Reshaping a nanobody against the helical surface of FliT

The surface this nanobody covers is helical, a patch of hydrophobic side chains bordered by charged ones. It belongs to the flagellar protein FliT from Pseudothermotoga. All structures here are computed, and every gain or loss in binding is a prediction that no measurement has confirmed.

Target sequence: MKEIFEIEKQIDSLIEQHEYEKILNLLFQREKLIKNLSSIDKKIAQILVEADKVRIDKIKSHMAQIQQNALQTKNAESAIKLYRYISDSKGTRLDEKM

Starting nanobody: QVQLVESGGGSVQAGGSLRLSCAASGTIDDVYLMGWFRQAPGKEREGVAALDTDDGSTYYADSVKGRFTVSLDNAKNTVYLQMNSLKPEDTALYYCAALYAGPRYAPRHPFVFYWGQGTQVTVSA

Here is the predicted structure of the unmutated complex.
Amino acid sequence: MKEIFEIEKQIDSLIEQHEYEKILNLLFQREKLIKNLSSIDKKIAQILVEADKVRIDKIKSHMAQIQQNALQTKNAESAIKLYRYISDSKGTRLDEKM
Amino acid sequence: QVQLVESGGGSVQAGGSLRLSCAASGTIDDVYLMGWFRQAPGKEREGVAALDTDDGSTYYADSVKGRFTVSLDNAKNTVYLQMNSLKPEDTALYYCAALYAGPRYAPRHPFVFYWGQGTQVTVSA
């Protein structure tokens, strides 16, 4: 559980730095950690990762701003990959009902 | 600000039963999970039983399934742990815990565990 709390803290910091490829790596690591949790810890993690709903809205806002200010292709590509990963409704998401 | 007060610990012989109580007070509307953790000497704290305060779903450690039952009295804001068929391996300090996460979509709300003081359970052979 401590590793998952640290990943959550890092994700929020990396969103502000526009480091979207690093966020994707952390999300994959988080998914692997959650799979191996006990039922109680898995439920705690499910509640914790509800923050992804807020994160996806913030990333959408960042994507819109990048498009307005002349695109940085690398940042736009990384943000699109992260948005798609978080928005996937099957198999890998803890909360599929937004 | 959630306050948790445990009671019901004590000493019992193997095969016996105890019932732990945890009264919760304060800003409990945003408590999403309540339950029990335990820590034996020289071991890490582990989850024992938990209850989702929204839908009433229950979760148990494999070592206690079928022996322990967690329940909630909403009128008293009190969570219980009924412990049956106790074993010496169940000897530990038992903590009530509440997971407070605030409004589900609030971006700045901290994820917080509140803990009770703990109540000792001792099971002799």
């Amino acid at each position: 559980m401590k590793e998952i709390f640290e990943i959550e803290k890092q994700i929020d910091s990396l969103i502000e730095q526009h480091e979207y490829e690093k966020i994707l790596n952390l999300l994959f690591q988080r998914e692997k950690l959650i799979k191996n949790l006990s039922s109680i810890d898995k439920k705690i993690a499910q509640i914790l990762v509800e923050a992804d709903k807020v994160r996806i809205d913030k990333i959408k806002s960042h994507m819109a701003q990048i498009q307005q200010n002349a695109l940085q292709t690398k940042n736009a590509e990384s943000a699109i990959k992260l948005y798609r990963y978080i928005s996937d409704s099957k198999g890998t998401r803890l909360d599929e009902k937004m | 600000q959630v306050q948790l007060v445990e009671s019901g610990g004590g000493s019992v012989q193997a095969g016996g039963s105890l019932r732990l109580s945890c009264a919760a007070s304060g800003t409990i509307d945003d408590v999403y999970l309540m339950g029990w953790f335990r820590q034996a000497p020289g071991k890490e704290r582990e989850g024992v039983a938990a209850l989702d305060t929204d839908d009433g779903s229950t979760y148990y450690a494999d070592s206690v399934k079928g022996r322990f039952t967690v329940s909630l009295d909403n009128a008293k804001n009190t969570v219980y742990l009924q412990m049956n068929s106790l074993k010496p391996e169940d000897t530990a300090l038992y903590y009530c815990a509440a997971l407070y996460a605030g409004p589900r979509y609030a971006p700045r709300h901290p994820f917080v565990f509140y803990w009770g003081q703990g109540t000792q359970v001792t099971v002799s052979a």

Residues are numbered sequentially along each chain, not by an antibody scheme. At the start, the binder's Y32 and L33 in CDR1, with L99, F111 and F113 in CDR3, cover target I44, I47 and L48. In CDR2, A50 and Y59 meet target I40, and D52 forms a salt bridge with target K43. CDR3 adds a salt bridge from R104 to target E50. All mutations are in the binder, and each mutant is compared with its parent, the best design so far.

In simulations of the complex, Y105F+F111H+F113W is predicted to bind less favorably than the parent. In CDR3, Y105 only grazes target V54, while F111 lies against target I47 and L48, and F113 against I44. The mutant cannot be placed reliably, so its contacts are unknown. A polar histidine and a bulkier tryptophan may fit this hydrophobic patch poorly.

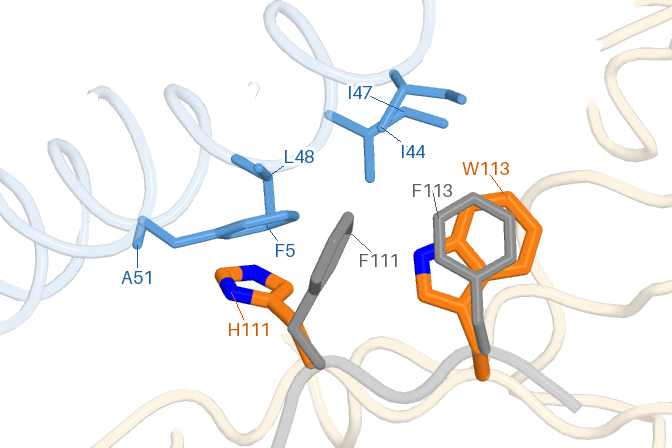
F111H and F113W near target F5, I44, I47 and L48, with old side chains gray, new ones orange and target residues blue. In every panel, a dashed line is a polar contact in that particular model; some don't hold up in repeat predictions, and the text doesn't count them.

In this binder, Y59K+R104Y is predicted to reduce binding. Y59 rests on target S39, I40 and K43, and R104 pairs with target E50. No dependable complex emerges for the mutant. Lysine could bring positive charge close to target K43, and tyrosine cannot make the salt bridge, so either might be responsible.

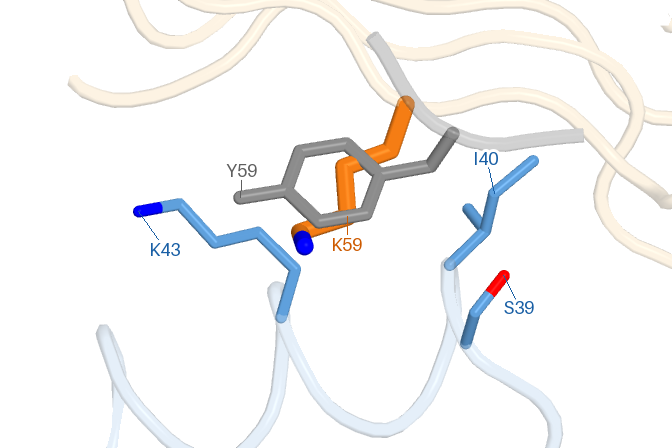
Y59K beside target S39, I40 and K43.

With P103F+A106W+F111A in place, the binder is predicted to outperform the parent, and all three mutations are carried forward. In CDR3, P103 and A106 have no lasting contact with the target. Now the binder shifts, and F103 covers target I47, L48, E50 and A51. W106 lies against target D12, I15, E16, V54, R55 and K58, and hydrogen bonds to E16. A111 only brushes target F5 and L48, giving up the hold F111 had. Binder R108 gains a salt bridge to target D12, though near the like charge of R55, and L33 leaves target I44. The newly covered surface plausibly outweighs the losses.

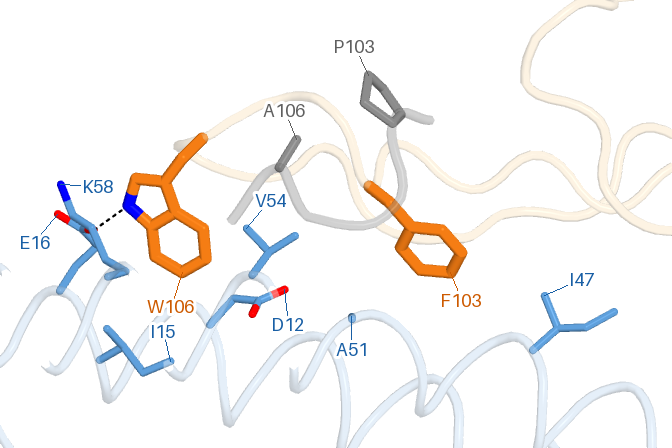
A106W and P103F among target D12, I15, E16, I47, A51 and V54, with the old binder laid onto the new pose.

Given F103P+P110S, the mutant is expected to fall far short of the parent, and its position on the target becomes uncertain. Proline removes the ring spanning target I47 to A51, while serine replaces the CDR3 proline that rests on target K9. Lost packing and a looser loop are both possible causes.

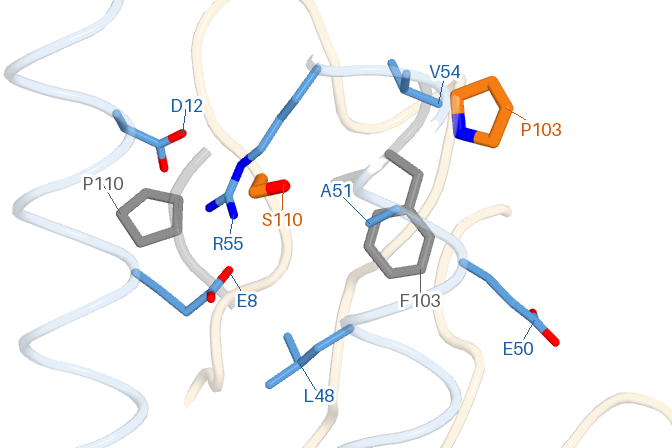
F103P and P110S near target D12, L48, E50, A51 and V54.

The R104H+Y105G mutant is computed to bind more favorably than the parent and replaces it. In the shifted pose, neither R104 nor Y105 holds a steady target contact. H104 makes none either, and G105 just skims target V54. The contacts do not explain the gain, although glycine might help the loop bend next to W106.

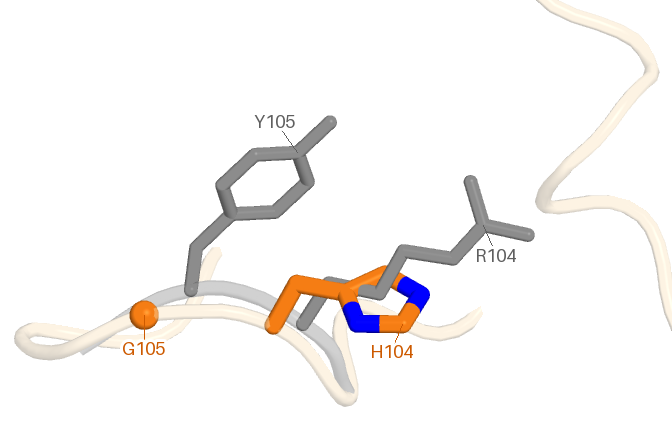
Y105G and R104H, with no target residue close enough to be drawn.

L33D+F103K is predicted to reduce binding sharply. In the parent, L33 touches target I44 and I47, and F103 touches target I47, E50 and A51. The mutant has no reliable placement. Both mutations put a charge beside I47, and stripping water from a charge to bury it against hydrocarbon is usually costly.

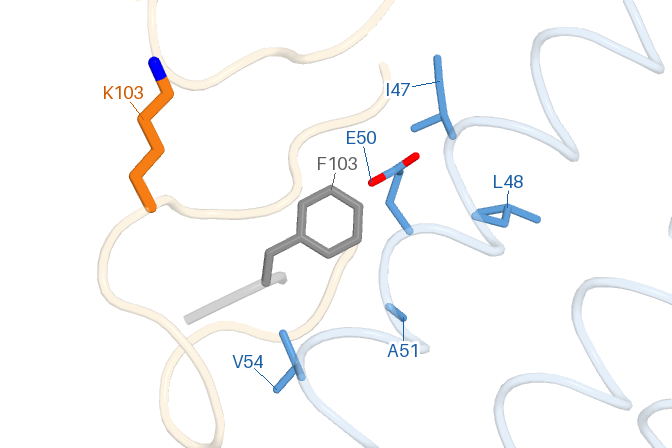
F103K near target I47, E50 and A51, with the mutant laid onto the parent's pose.

Carrying L33I+D52S, the binder is predicted to underperform the parent by a wide margin, with no trustworthy pose. Isoleucine keeps position 33 hydrophobic but branches nearer the backbone, which may alter the fit against target I44 and I47. Serine lacks the charge that lets D52 pair with target K43.

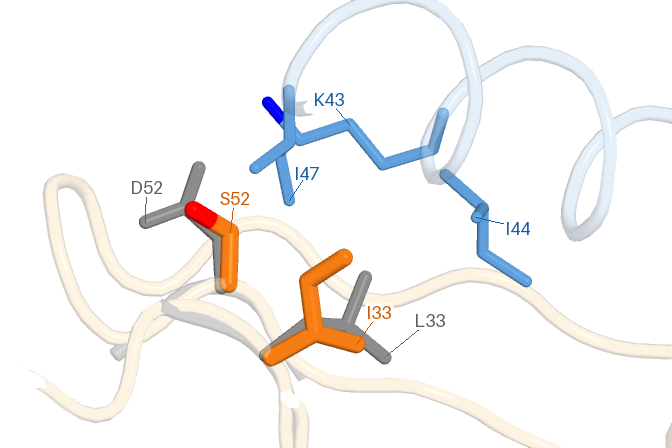
L33I and D52S near target K43, I44 and I47, with the mutant laid onto the parent's pose.

Given Y32L+G105F+W106F, binding is expected to fall well below the parent's, and the complex is left undefined. Y32 leans on target I47, and G105 sits lightly by target V54. Phenylalanine at 106 is still aromatic, but it is smaller than tryptophan and cannot donate a hydrogen bond to target E16. The three effects cannot be separated.

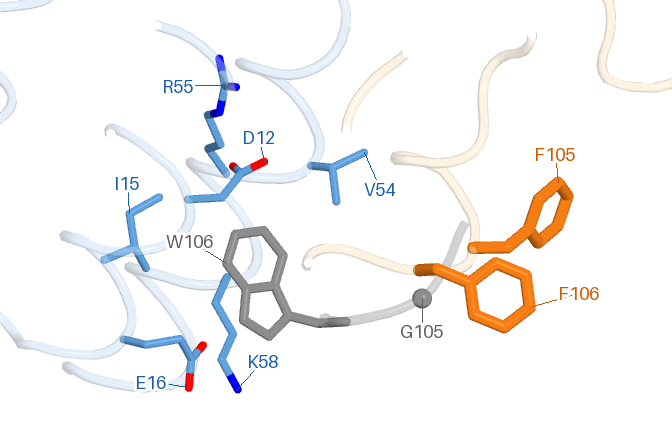
W106F and G105F near target D12, I15, E16 and V54, with the mutant laid onto the parent's pose.

In simulation, L33M+P110E is predicted to bind far less favorably than the parent and finds no convincing placement. Methionine is more flexible than the leucine against target I44 and I47. Glutamate might seem a good partner for target K9, but it displaces a proline that both touches this lysine and restrains the backbone, which may matter more.

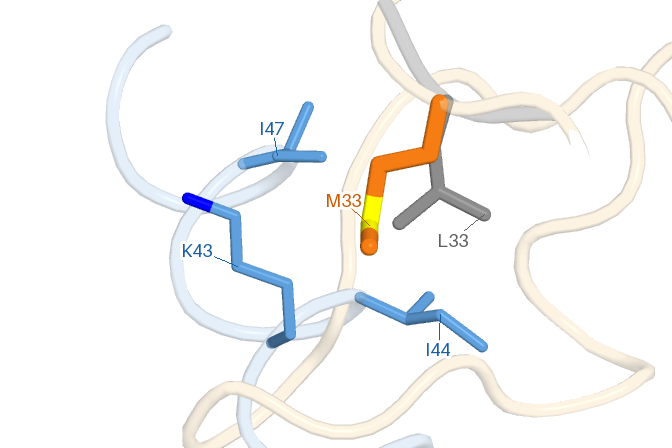
L33M near target K43, I44 and I47, with the mutant laid onto the parent's pose.

In this binder, L99A+F103N is predicted to weaken binding greatly. L99 reaches target F5, I47 and L48, and F103 covers the neighboring I47, E50 and A51. The new contacts cannot be read with confidence, but a short alanine and a polar asparagine would probably leave much of this surface poorly covered.

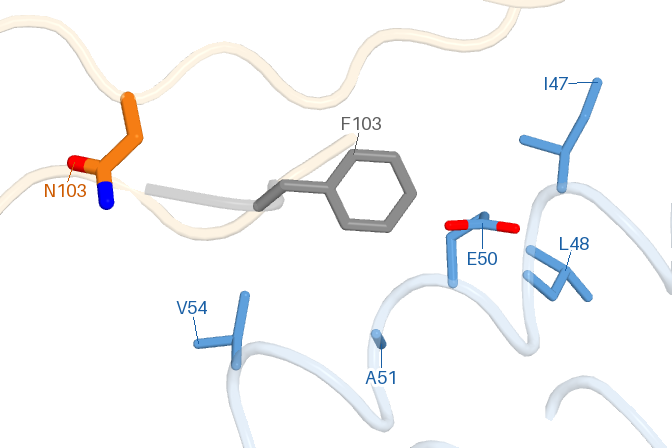
F103N near target I47, E50 and A51, with the mutant laid onto the parent's pose.

With F103P+W106G in place, the modelled binder badly underperforms the parent and has no settled pose. Both large CDR3 rings go at once, one from target I47, E50 and A51, the other from the site around target I15 and E16. Proline and glycine offer little to replace that packing or the hydrogen bond.

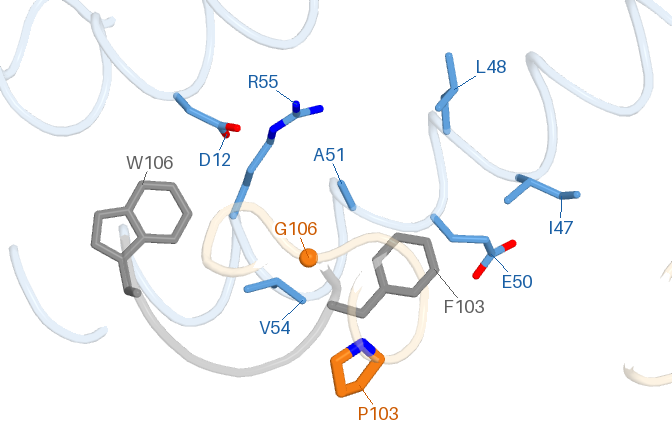
W106G and F103P near target D12, I47, A51 and V54, with the mutant laid onto the parent's pose.

Given L33I+L99F, the mutant is expected to fall far short of the parent. Here the contacts can be read. Position 33 trades target I44 for K43 and keeps I47, while F99 adds I44 to the F5, I47 and L48 that leucine reaches. Binder A50 gains target I40, but R108 loses its packing against target D12 and P110 leaves target K9. The larger ring may lever CDR3 away, though L33I could contribute too.

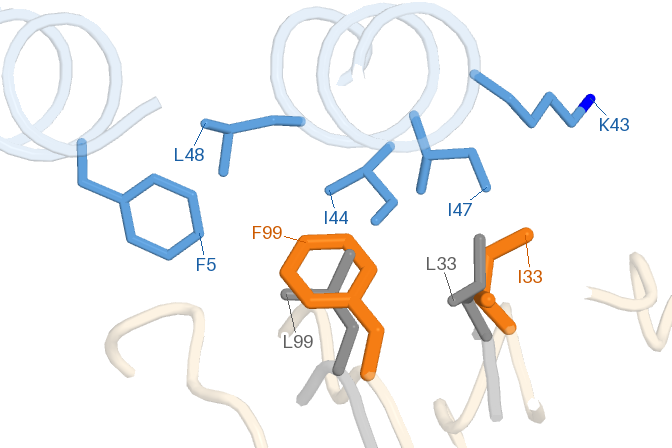
L99F and L33I against target F5, K43, I44, I47 and L48.

The I28T+W106S+A111F mutant is computed to bind much less favorably than the parent, and its pose is unreliable. I28 in CDR1 has no persistent target contact. Serine is too small to fill the W106 site around target I15 and E16. Phenylalanine returns to position 111, where alanine lightly touches target F5 and L48, and the shifted pose may no longer have room for it.

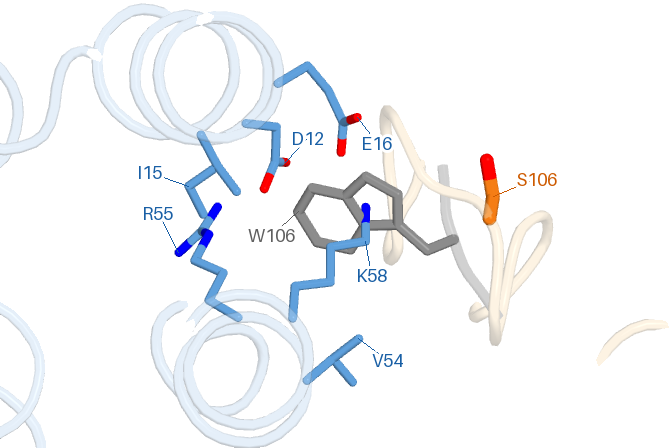
W106S near target D12, I15, E16, V54, R55 and K58.

F103L+F113L is predicted to boost binding, and this mutant becomes the parent. L103 keeps target E50 and A51 but lets go of I47, while L113 keeps target F5 and releases I44. Elsewhere, binder L99 picks up target I44, L33 gains K43, and A50 meets I40 as Y59 leaves it. The smaller hydrophobic side chains may let their neighbors settle closer.

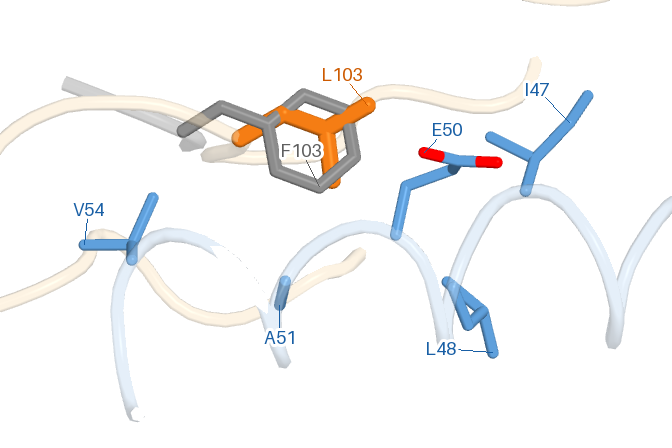
F103L near target I47, L48, E50, A51 and V54.

With Y32D+L103Q in place, the binder is predicted to underperform the parent. D32 still touches target I47, but sets a charge where an aromatic ring lay. Q103 loses leucine's steady contact with target E50 and A51. Framework residue F37 of the binder gains target I44, apparently too little to compensate.

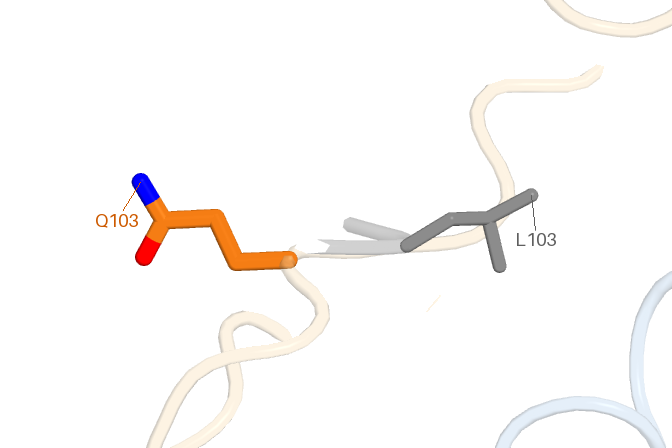
L103Q, with the old binder laid onto the new pose and no target residue close enough to be drawn.

Given L99S+W106Y, binding is expected to fall far below the parent's, with no credible placement. Small, polar serine replaces the leucine that meets target F5, I44, I47 and L48. Tyrosine can donate a hydrogen bond, but its shape differs from tryptophan's, so it may not reach target E16 while also covering I15.

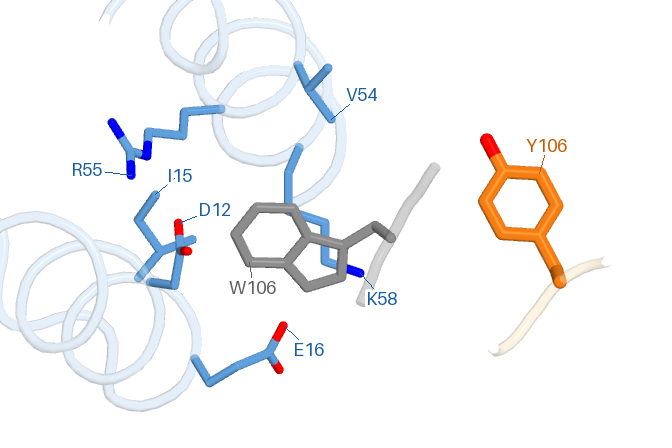
W106Y near target D12, I15, E16, R55 and K58, with the mutant laid onto the parent's pose.

In simulations, L99F+P110I+A111M is predicted to bind far less favorably than the parent, and its contacts remain unresolved. L99 and A111 both touch target F5, so enlarging the pair may crowd it. Isoleucine also removes the proline ring from against target K9.

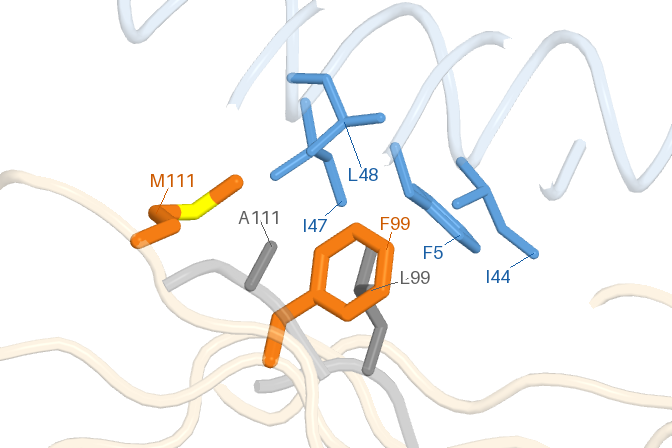
L99F and A111M near target F5, I44, I47 and L48.

The best design overall is the F103L+F113L mutant, which differs from the start by P103L+R104H+Y105G+A106W+F111A+F113L. It is predicted to bind far better than the starting nanobody, with a confidently modelled interface.

Final nanobody: QVQLVESGGGSVQAGGSLRLSCAASGTIDDVYLMGWFRQAPGKEREGVAALDTDDGSTYYADSVKGRFTVSLDNAKNTVYLQMNSLKPEDTALYYCAALYAGLHGWPRHPAVLYWGQGTQVTVSA

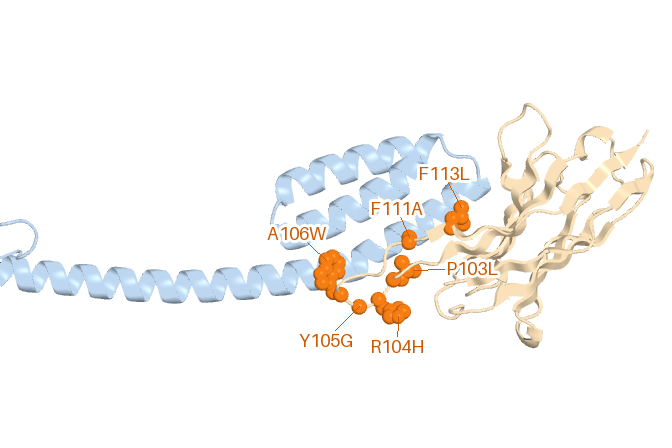
The whole final complex, with the target pale blue, the binder pale orange and side chains that differ from the start as orange spheres.

Because every mutant combines mutations, the lessons for single positions are inferences. The predictions favor covering target F5, I44, I47 and L48 with closely fitted hydrophobic side chains: leucine at binder positions 33, 99 and 113, tyrosine at 32 and a small alanine at 111. Position 103 does best with a hydrophobic side chain, leucine or phenylalanine, against target E50 and A51. Position 106 favors tryptophan, which lies against target I15 and its charged neighbors and hydrogen bonds to E16.

Around this core, the favored design pairs binder D52 with target K43 and R108 with target D12, keeps P110 against target K9 and Y59 against K43, and covers target I40 with F37 and A50. The predictions argue against charged or polar replacements on the hydrophobic patch, smaller side chains at 106, the loss of P110, and added bulk at 99 or 111.